Interviewer: What chemical problem does this site pose?

Designer: A binder has to cover strands and loops where acidic side chains lie among hydrophobic ones, without burying charges unpartnered. The target is immunity protein 8 of a polymorphic toxin system from the Bacteroidota/Chlorobiota group. All structures and interface outcomes here are computed, not measured.

Interviewer: The target sequence is: MKKPELKYLISTELDEGELPENPDNCSVFIEANIGLEAEEGSDIFSFHVVTPSFLENDDKPRWGRGYLIIDYFSWELVEKSIQKLLRHCNGKNWDEISTQLSKELHWEFDNYKENEG

The starting 93-residue minibinder is: GQIRRFLEYLARRLENFLAFGGRNESARRLVRFSEESEGDLEAQLRFIRAVEDFVRRNYPPGSRNQESILRGIARAERLVLRERERRRRRRRQ

Computed backbone of the complex, before any changes:
């Protein structure tokens, strides 16, 4: 039984520890680096952290995968939410774990398929 | 600081590209260049721009991964340029 581990979170929109201008009304792109416990290496899984107020003002339909909906942006809440997800994603190997994570998050290898030579 | 953080992000993306796609000498050279550019803003800027060229050539246009990495590139570049300007102003005083 192998366990996933969050190696780090990063946003290409925020410096480390920085909050969005309006934490109560925002959409923030987050990339989670997740790999196996006690092993080097990680794959990148992405999602948006959104608030209900941001969604009310959005005029475009979208599917729900890849969204973490919270009342206000906080790095602590985001990390706690990811850790809760990880606790439910144990498996025999990385293939099983990454498949489970991909159901909620956008895995960086989602649409990669073996190319015919 | 924040420059190092985003340069490490770009290096991680290149490392993952190599692990998934196999051989790519350009990506391998860029990972090494990232390490060698530490502490040298002009080298860091050259690295960032080389990664941009690589990403535009090697990721499908408009793909989620290409767009994410290009955003990280843009942020890294802004940070380096801001630091370069700050150092220029300090020298003039």
């Amino acid at each position: 039984m192998k366990k996933p581990e969050l190696k780090y979170l990063i946003s290409t929109e925020l410096d480390e520890g920085e909050l969005p201008e309006n934490p109560d009304n925002c959409s923030v792109f987050i990339e989670a680096n997740i790999g196996l416990e006690a092993e080097e290496g990680s794959d990148i899984f992405s999602f948006h952290v959104v608030t209900p107020s941001f969604l009310e003002n959005d005029d475009k339909p979208r599917w729900g995968r890849g969204y973490l909906i919270i009342d206000y942006f906080s790095w602590e809440l985001v990390e706690k939410s990811i850790q809760k997800l990880l606790r439910h994603c144990n498996g025999k190997n990385w293939d099983e774990i990454s498949t489970q994570l991909s159901k909620e998050l956008h895995w960086e290898f989602d649409n990669y398929k073996e190319n015919e030579g | 600081g924040q420059i190092r953080r985003f340069l490490e992000y770009l290096a991680r993306r290149l490392e993952n590209f190599l692990a998934f796609g196999g051989r790519n000498e350009s990506a391998r050279r860029l990972v090494r260049f990232s390490e060698e550019s530490e502490g040298d803003l002009e080298a860091q800027l050259r690295f960032i721009r080389a990664v941009e060229d690589f990403v535009r050539r090697n990721y499908p246009p408009g793909s989620r991964n290409q767009e994410s990495i290009l955003r990280g590139i843009a942020r890294a570049e802004r940070l380096v340029l801001r630091e370069r300007e700050r150092r220029r102003r300090r020298r003039r005083q």

What comes of Arg12Gln and Ala19Arg, in binder helix 1?

Designer: The design scores above the start and becomes the current lead. Gln12, like the arginine, only grazes the target. Ala19 has no steady contact, whereas Arg19 forms a salt bridge with target Asp43, hydrogen-bonds to the Ser42 backbone and rests against Phe109. That charge pairing plausibly helps, though neither substitution is isolated.

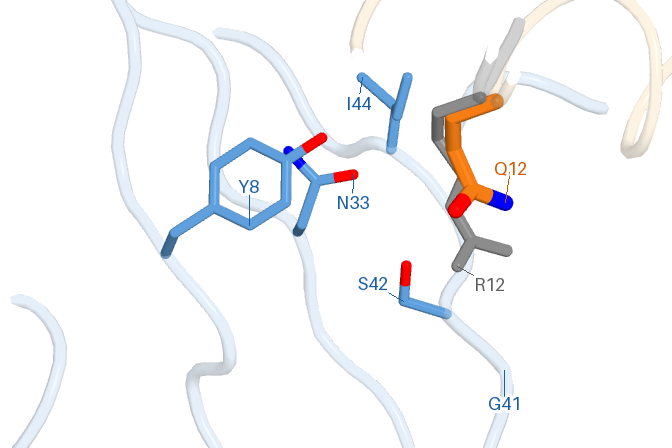
Arg12Gln, with the old side chain gray, the new orange, and target residues including Tyr8, Asn33 and Ser42 blue. Only one of the repeated predictions is pictured each time, with dashes for its possible hydrogen bonds; the text goes by what most predictions agree on, which may be fewer bonds.

Interviewer: And Tyr59Asp, in a loop, with Arg71Glu in helix 4?

Designer: That scores far below the current lead, with no reliable binding arrangement. Tyr59 only brushes target Tyr112, while Arg71 hydrogen-bonds to target Thr12 and lies against Phe29. The acidic surface may repel the added carboxylates.

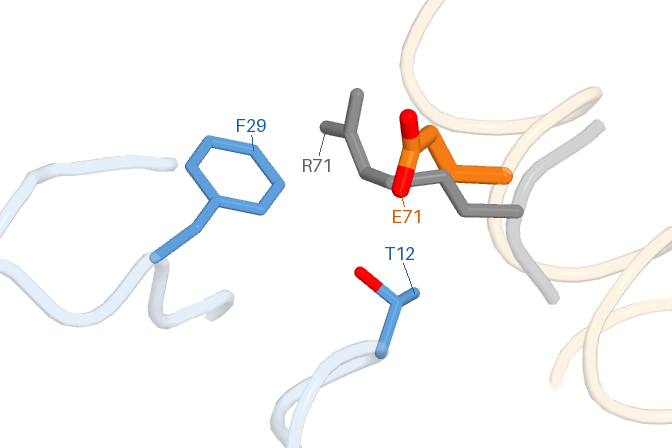
Arg71Glu beside target Thr12 and Phe29.

Interviewer: How about Phe20Tyr, in helix 1, with Tyr59Phe?

Designer: The design scores about level, so the current lead stays. Either ring at binder position 20 covers target Phe109 and Tyr112, and either at 59 skims Tyr112. The hydroxyls seem to matter little.

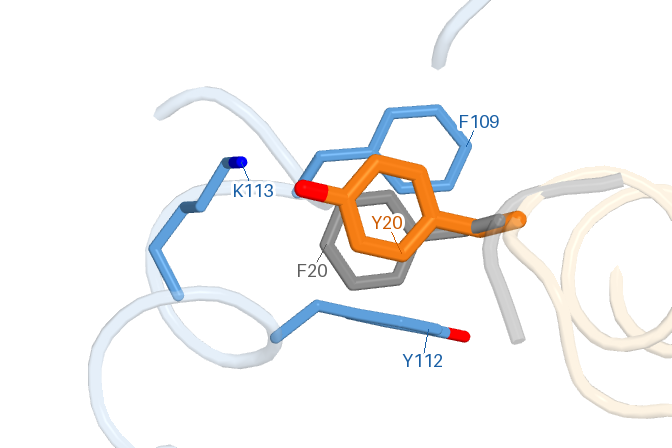
Phe20Tyr with target Phe109, Tyr112 and Lys113.

Interviewer: What about Tyr9Lys in helix 1 and Asn65Phe in helix 4?

Designer: They score far below the current lead, and the binder's placement is uncertain. Tyr9 covers target Ile10 and Thr12 and hydrogen-bonds to Glu31, while Asn65 bonds to target Tyr112 and the Glu108 backbone. Losing either the ring or the amide could be responsible.

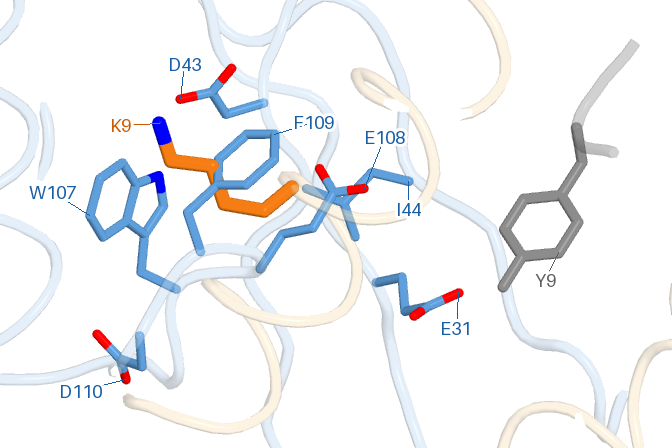
Tyr9Lys laid onto the earlier pose, near target Glu31, Ile44 and Glu108.

Interviewer: Suppose helix 1 takes Arg5Gln and Arg13Gly?

Designer: The result is far below the current lead, without a dependable pose. Arg5 forms a salt bridge with target Glu16, and Arg13 with target Glu31 and Glu108. Both positive charges go, and glycine may also loosen the helix.

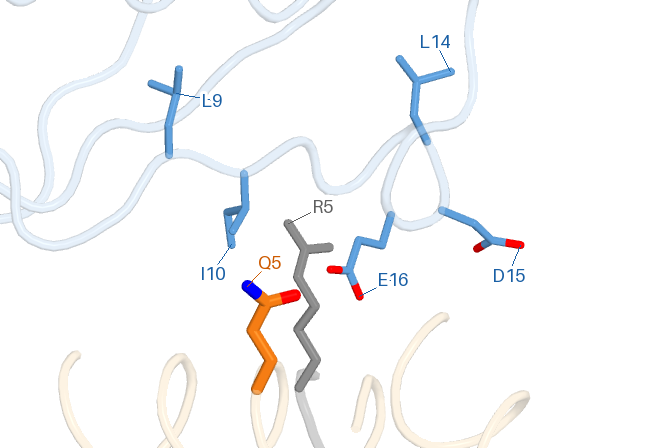
Arg5Gln near target Leu9, Ile10 and Glu16.

Interviewer: And Arg13Ser with Phe20Tyr?

Designer: This scores far below the current lead. Serine loses both salt bridges and scarcely reaches target Ile44, while Tyr20 keeps the aromatic contacts. Since Phe20Tyr is tolerated in the earlier design, losing Arg13 is the likely cause.

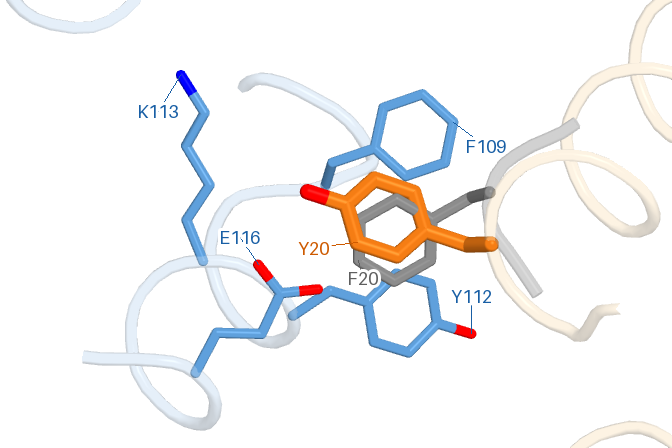
Phe20Tyr beside target Phe109, Tyr112 and Glu116.

Interviewer: Where do Arg19Ser and Phe20Val land?

Designer: Below the current lead. Ser19 gives up the links to target Asp43 and Ser42, which may explain the drop. Val20 still meets target Phe109 and Tyr112, but is smaller and less suited to a helix, so it could contribute.

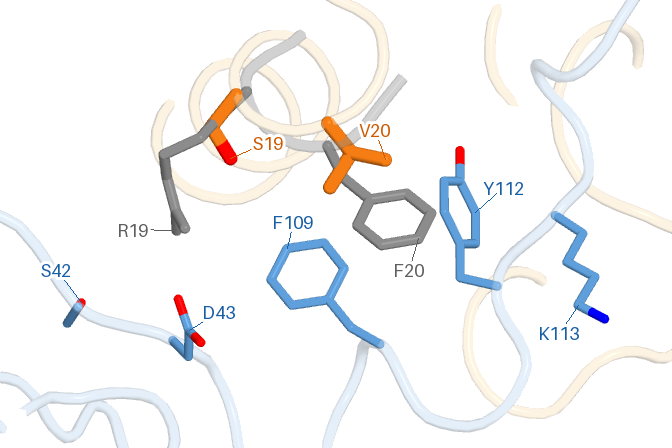
Arg19Ser and Phe20Val with target Ser42, Asp43, Phe109 and Tyr112.

Interviewer: What of Gly1Ser, at the binder's tip, with Phe20Lys?

Designer: The design scores above the current lead, and both substitutions carry forward. Position 1 has no steady contact either way. Lys20 keeps the packing against target Phe109 and Tyr112 and adds a backbone hydrogen bond with Tyr112, although binder Arg19 leaves Phe109. Lysine's long carbon chain apparently stands in for the ring.

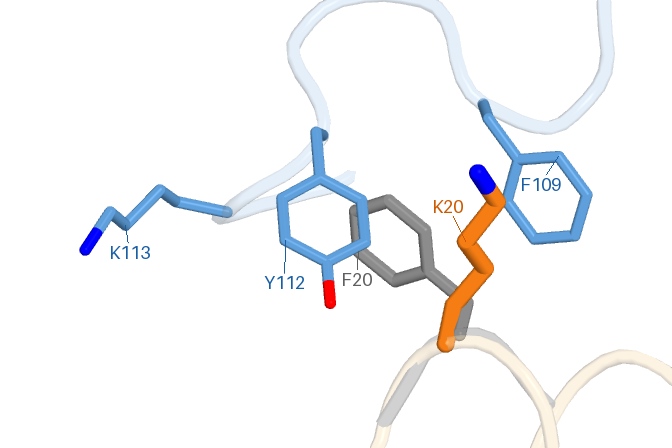
Phe20Lys with target Phe109, Tyr112 and Lys113.

Interviewer: How do Pro60Leu, in a loop, and Gly72Asn, in helix 4, fare?

Designer: They score far below the current lead. Position 60 loses a glancing contact with target Glu114. Asn72 meets target Thr12 more fully than glycine and bonds to Glu31, but binder Gln2 and Arg19 lose hydrogen bonds to the target backbone. A local gain may be unsettling the wider fit.

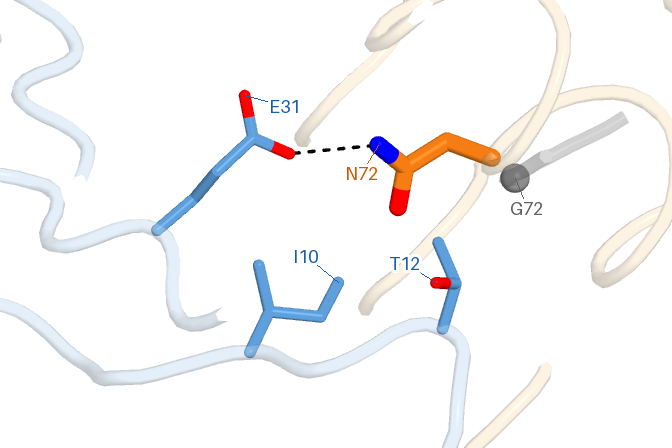
Gly72Asn near target Ile10, Thr12 and Glu31.

Interviewer: And Ser68Gln with Arg75Phe, both in helix 4?

Designer: This design scores above the current lead and replaces it. Gln68 keeps serine's contact with target Phe29, reaches Glu31 and hydrogen-bonds to Ser46. Phe75 still covers target Thr12 and Leu14, without arginine's salt bridges to Asp15 and Glu18. Longer polar reach and hydrophobic packing may together outweigh that loss.

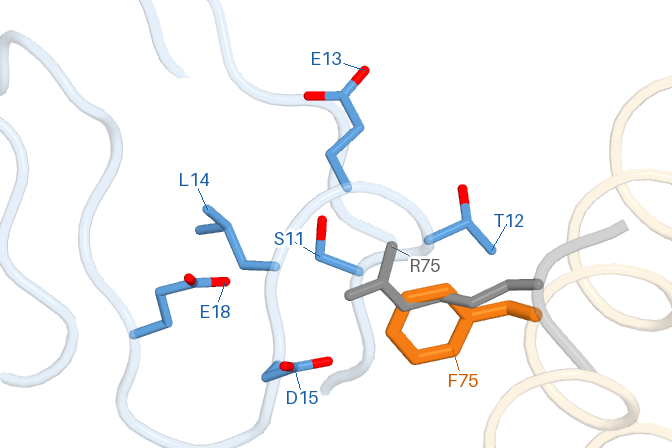
Arg75Phe among target Thr12, Leu14, Asp15 and Glu18.

Interviewer: What happens with Tyr9Arg and Gln68Trp?

Designer: The pair scores far below the current lead, and no trustworthy complex emerges. Tyr9 and Gln68 both touch target Glu31. Arginine could match that charge but lacks tyrosine's ring, and tryptophan may be too bulky.

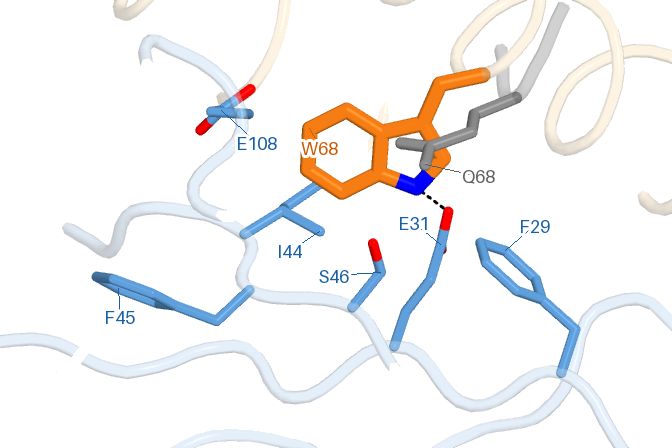
Gln68Trp near target Phe29, Glu31 and Ser46.

Interviewer: And Phe6Leu with Arg13Leu, in helix 1?

Designer: That falls far below the current lead. Leu6 retains phenylalanine's contact with target Ile10 but loses Thr12. Leu13 cannot pair with target Glu31 and Glu108, suggesting that a helix-friendly side chain is not enough there.

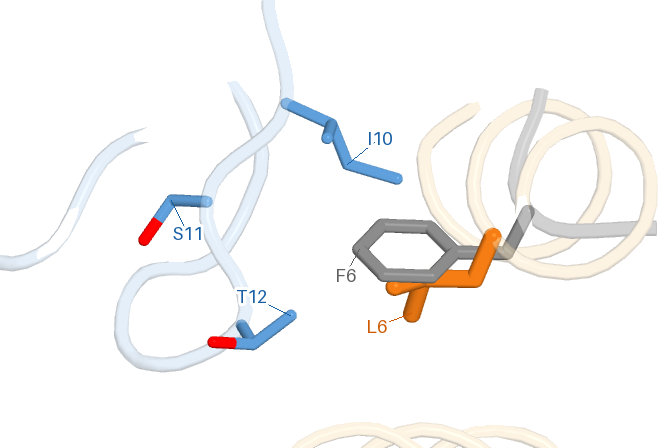
Phe6Leu beside target Ile10, Ser11 and Thr12.

Interviewer: How does Gln12Asn with Phe75His compare?

Designer: It scores below the current lead. Gln12 by now lies against target Gly41 and Ser42; Asn12 keeps its bond to the Ser42 backbone but trades the packing for bonds to Asn33 and the Ser42 side chain. His75 bonds to the target's Thr12 backbone but leaves Leu14. The added hydrogen bonds apparently do not repay the lost packing.

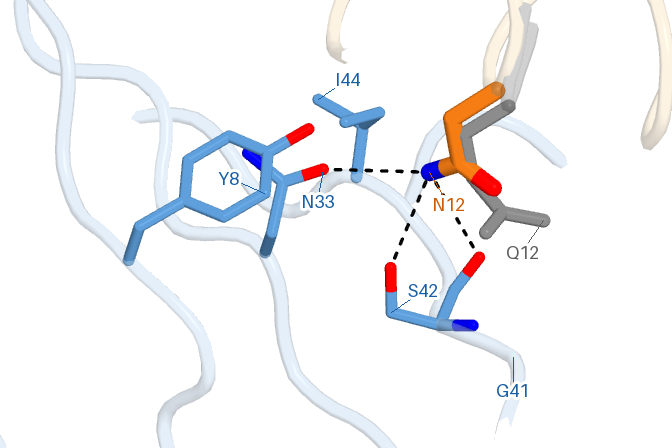
Gln12Asn with target Asn33, Gly41 and Ser42.

Interviewer: What if Phe75His comes with Gln68Tyr?

Designer: Then the design scores far below the current lead. His75 again leaves target Leu14, despite bonding to Asp15. Tyr68 touches target Phe29 and Ser46 but loses glutamine's hydrogen bond and Glu31 contact. The larger drop suggests that a ring fits poorly at 68.

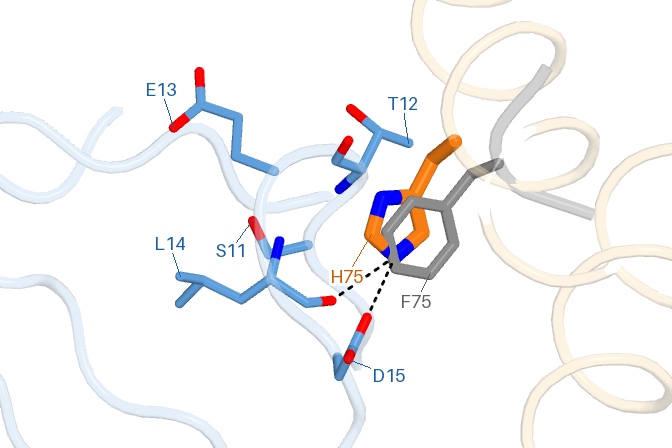
Phe75His near target Thr12, Leu14 and Asp15.

Interviewer: And Tyr9Arg with Arg13Tyr?

Designer: The swap scores far below the current lead, leaving the pose unresolved. Both original residues contact target Glu31 and Ile44, but they seem not to be interchangeable: the ring also covers target Ile10, while the charge also reaches Glu108.

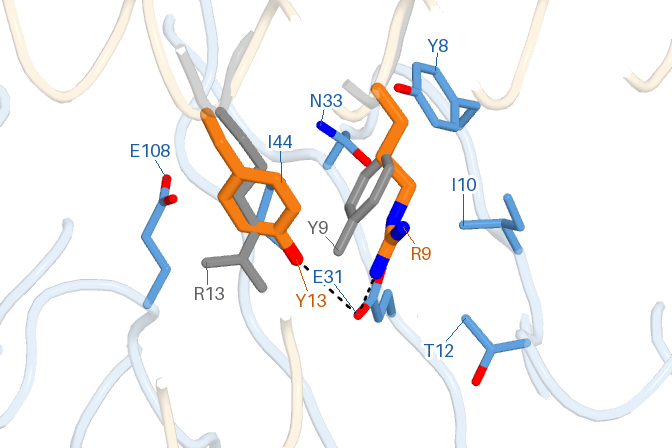
Tyr9Arg and Arg13Tyr among target Ile10, Glu31, Ile44 and Glu108.

Interviewer: What do Tyr9Val and Arg71Lys give?

Designer: A design far below the current lead. Val9 touches target Tyr8 and Ile10 but misses Glu31 and Ile44, and Lys71 loses arginine's contact with target Thr12. Binder Gln68 also loses its bond to target Ser46, so the disruption appears to spread.

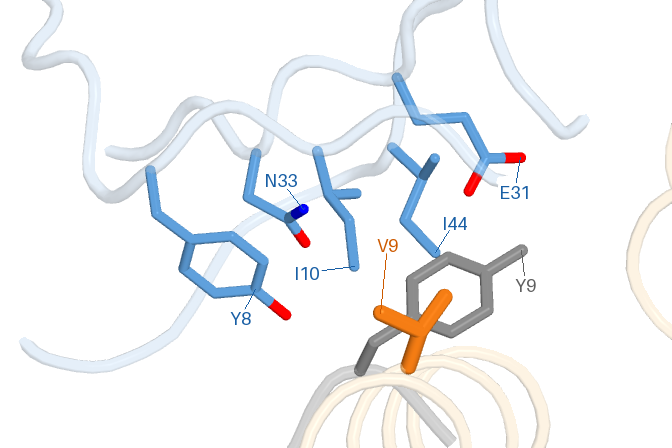
Tyr9Val with target Tyr8, Ile10, Glu31 and Ile44.

Interviewer: How about Arg64Phe and Arg82Thr, in helix 4?

Designer: They score far below the current lead. Phe64 keeps the contact with target His106 and adds His48, while Thr82 loses the salt bridge to target Asp15. The whole binder shifts, so the blame is hard to assign.

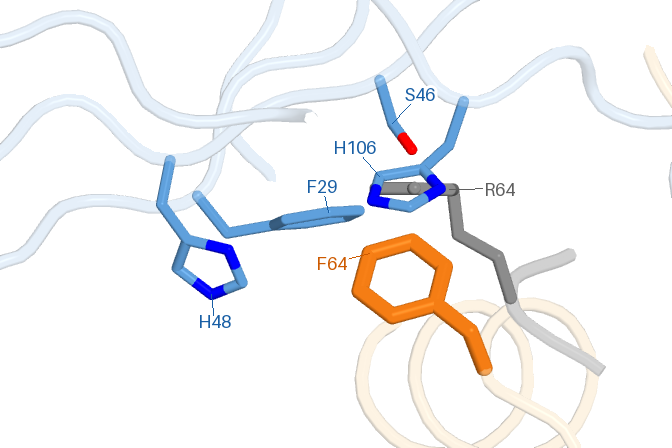
Arg64Phe near target His48 and His106, with the old binder laid onto the new pose.

Interviewer: And Arg5Lys with Gln68Glu?

Designer: Together they score below the current lead. Lys5 keeps the contacts with target Tyr8 and Ile10 and gains a salt bridge to Glu16. Glu68 still bonds to target Ser46 but puts a negative charge beside Glu31, the likelier liability.

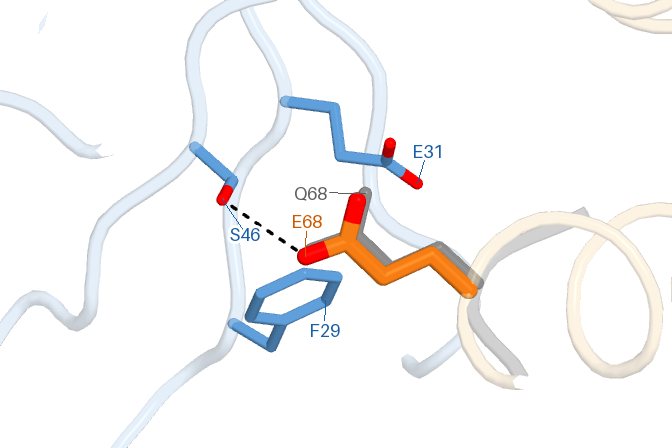
Gln68Glu beside target Phe29, Glu31 and Ser46.

Interviewer: What about Arg13Pro with Arg82Asp?

Designer: The design scores far below the current lead and cannot be placed reliably. It removes the arginines that pair with target Glu31, Glu108 and Asp15. Proline may also break helix 1, and aspartate may repel Asp15.

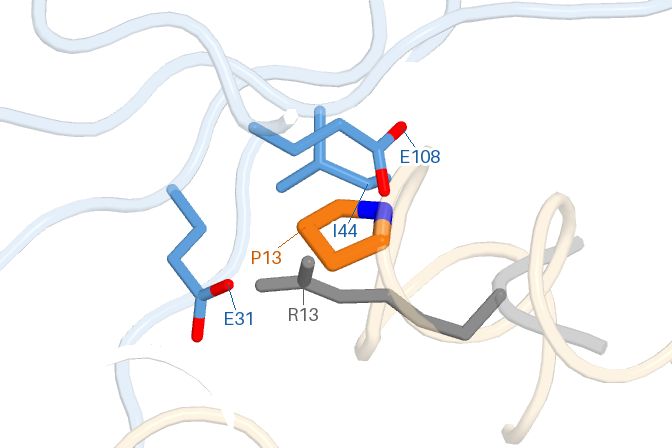
Arg13Pro laid onto the earlier pose, near target Glu31, Ile44 and Glu108.

Interviewer: Which design is best overall?

Designer: The one carrying Gly1Ser, Arg12Gln, Ala19Arg, Phe20Lys, Ser68Gln and Arg75Phe. It scores far above the start, with a confidently predicted interface.

Its sequence is: SQIRRFLEYLAQRLENFLRKGGRNESARRLVRFSEESEGDLEAQLRFIRAVEDFVRRNYPPGSRNQEQILRGIAFAERLVLRERERRRRRRRQ

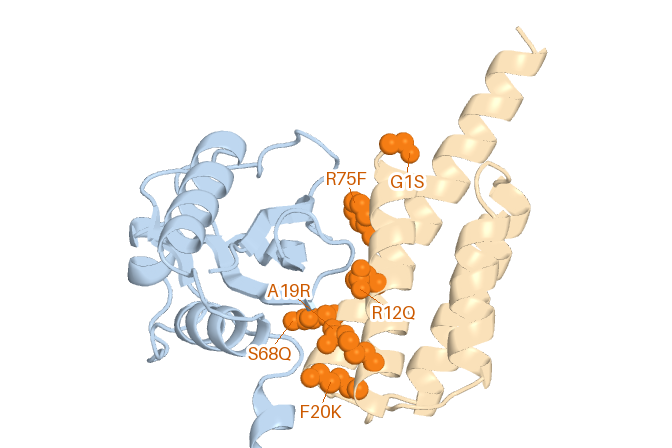
The final complex, with the target pale blue, the binder pale orange and the substituted side chains as orange spheres.

Interviewer: So what does this target want from a binder?

Designer: The predictions favor helices that combine well-placed positive charges with close packing. On binder helix 1, that means Tyr9 covering target Ile10 and Ile44 while bonding to Glu31, and Arg13 bridging target Glu31 and Glu108. Around them, Phe6 covers target Ile10 and Thr12, Gln12 meets target Ser42, and Arg19 pairs with target Asp43. Position 20 accepts a ring against target Phe109 and Tyr112, though the best design has lysine.

On helix 4, they favor a neutral amide at 68 that reaches target Ser46, a hydrophobic ring at 75 against target Leu14, and keeping the arginines at 64, 71 and 82. They disfavor replacing binder Tyr9 or Arg13, putting rings at 68, adding acids near the target's carboxylates, and trading packing for hydrogen bonds. Because the substitutions come in pairs, each single-position preference remains an inference.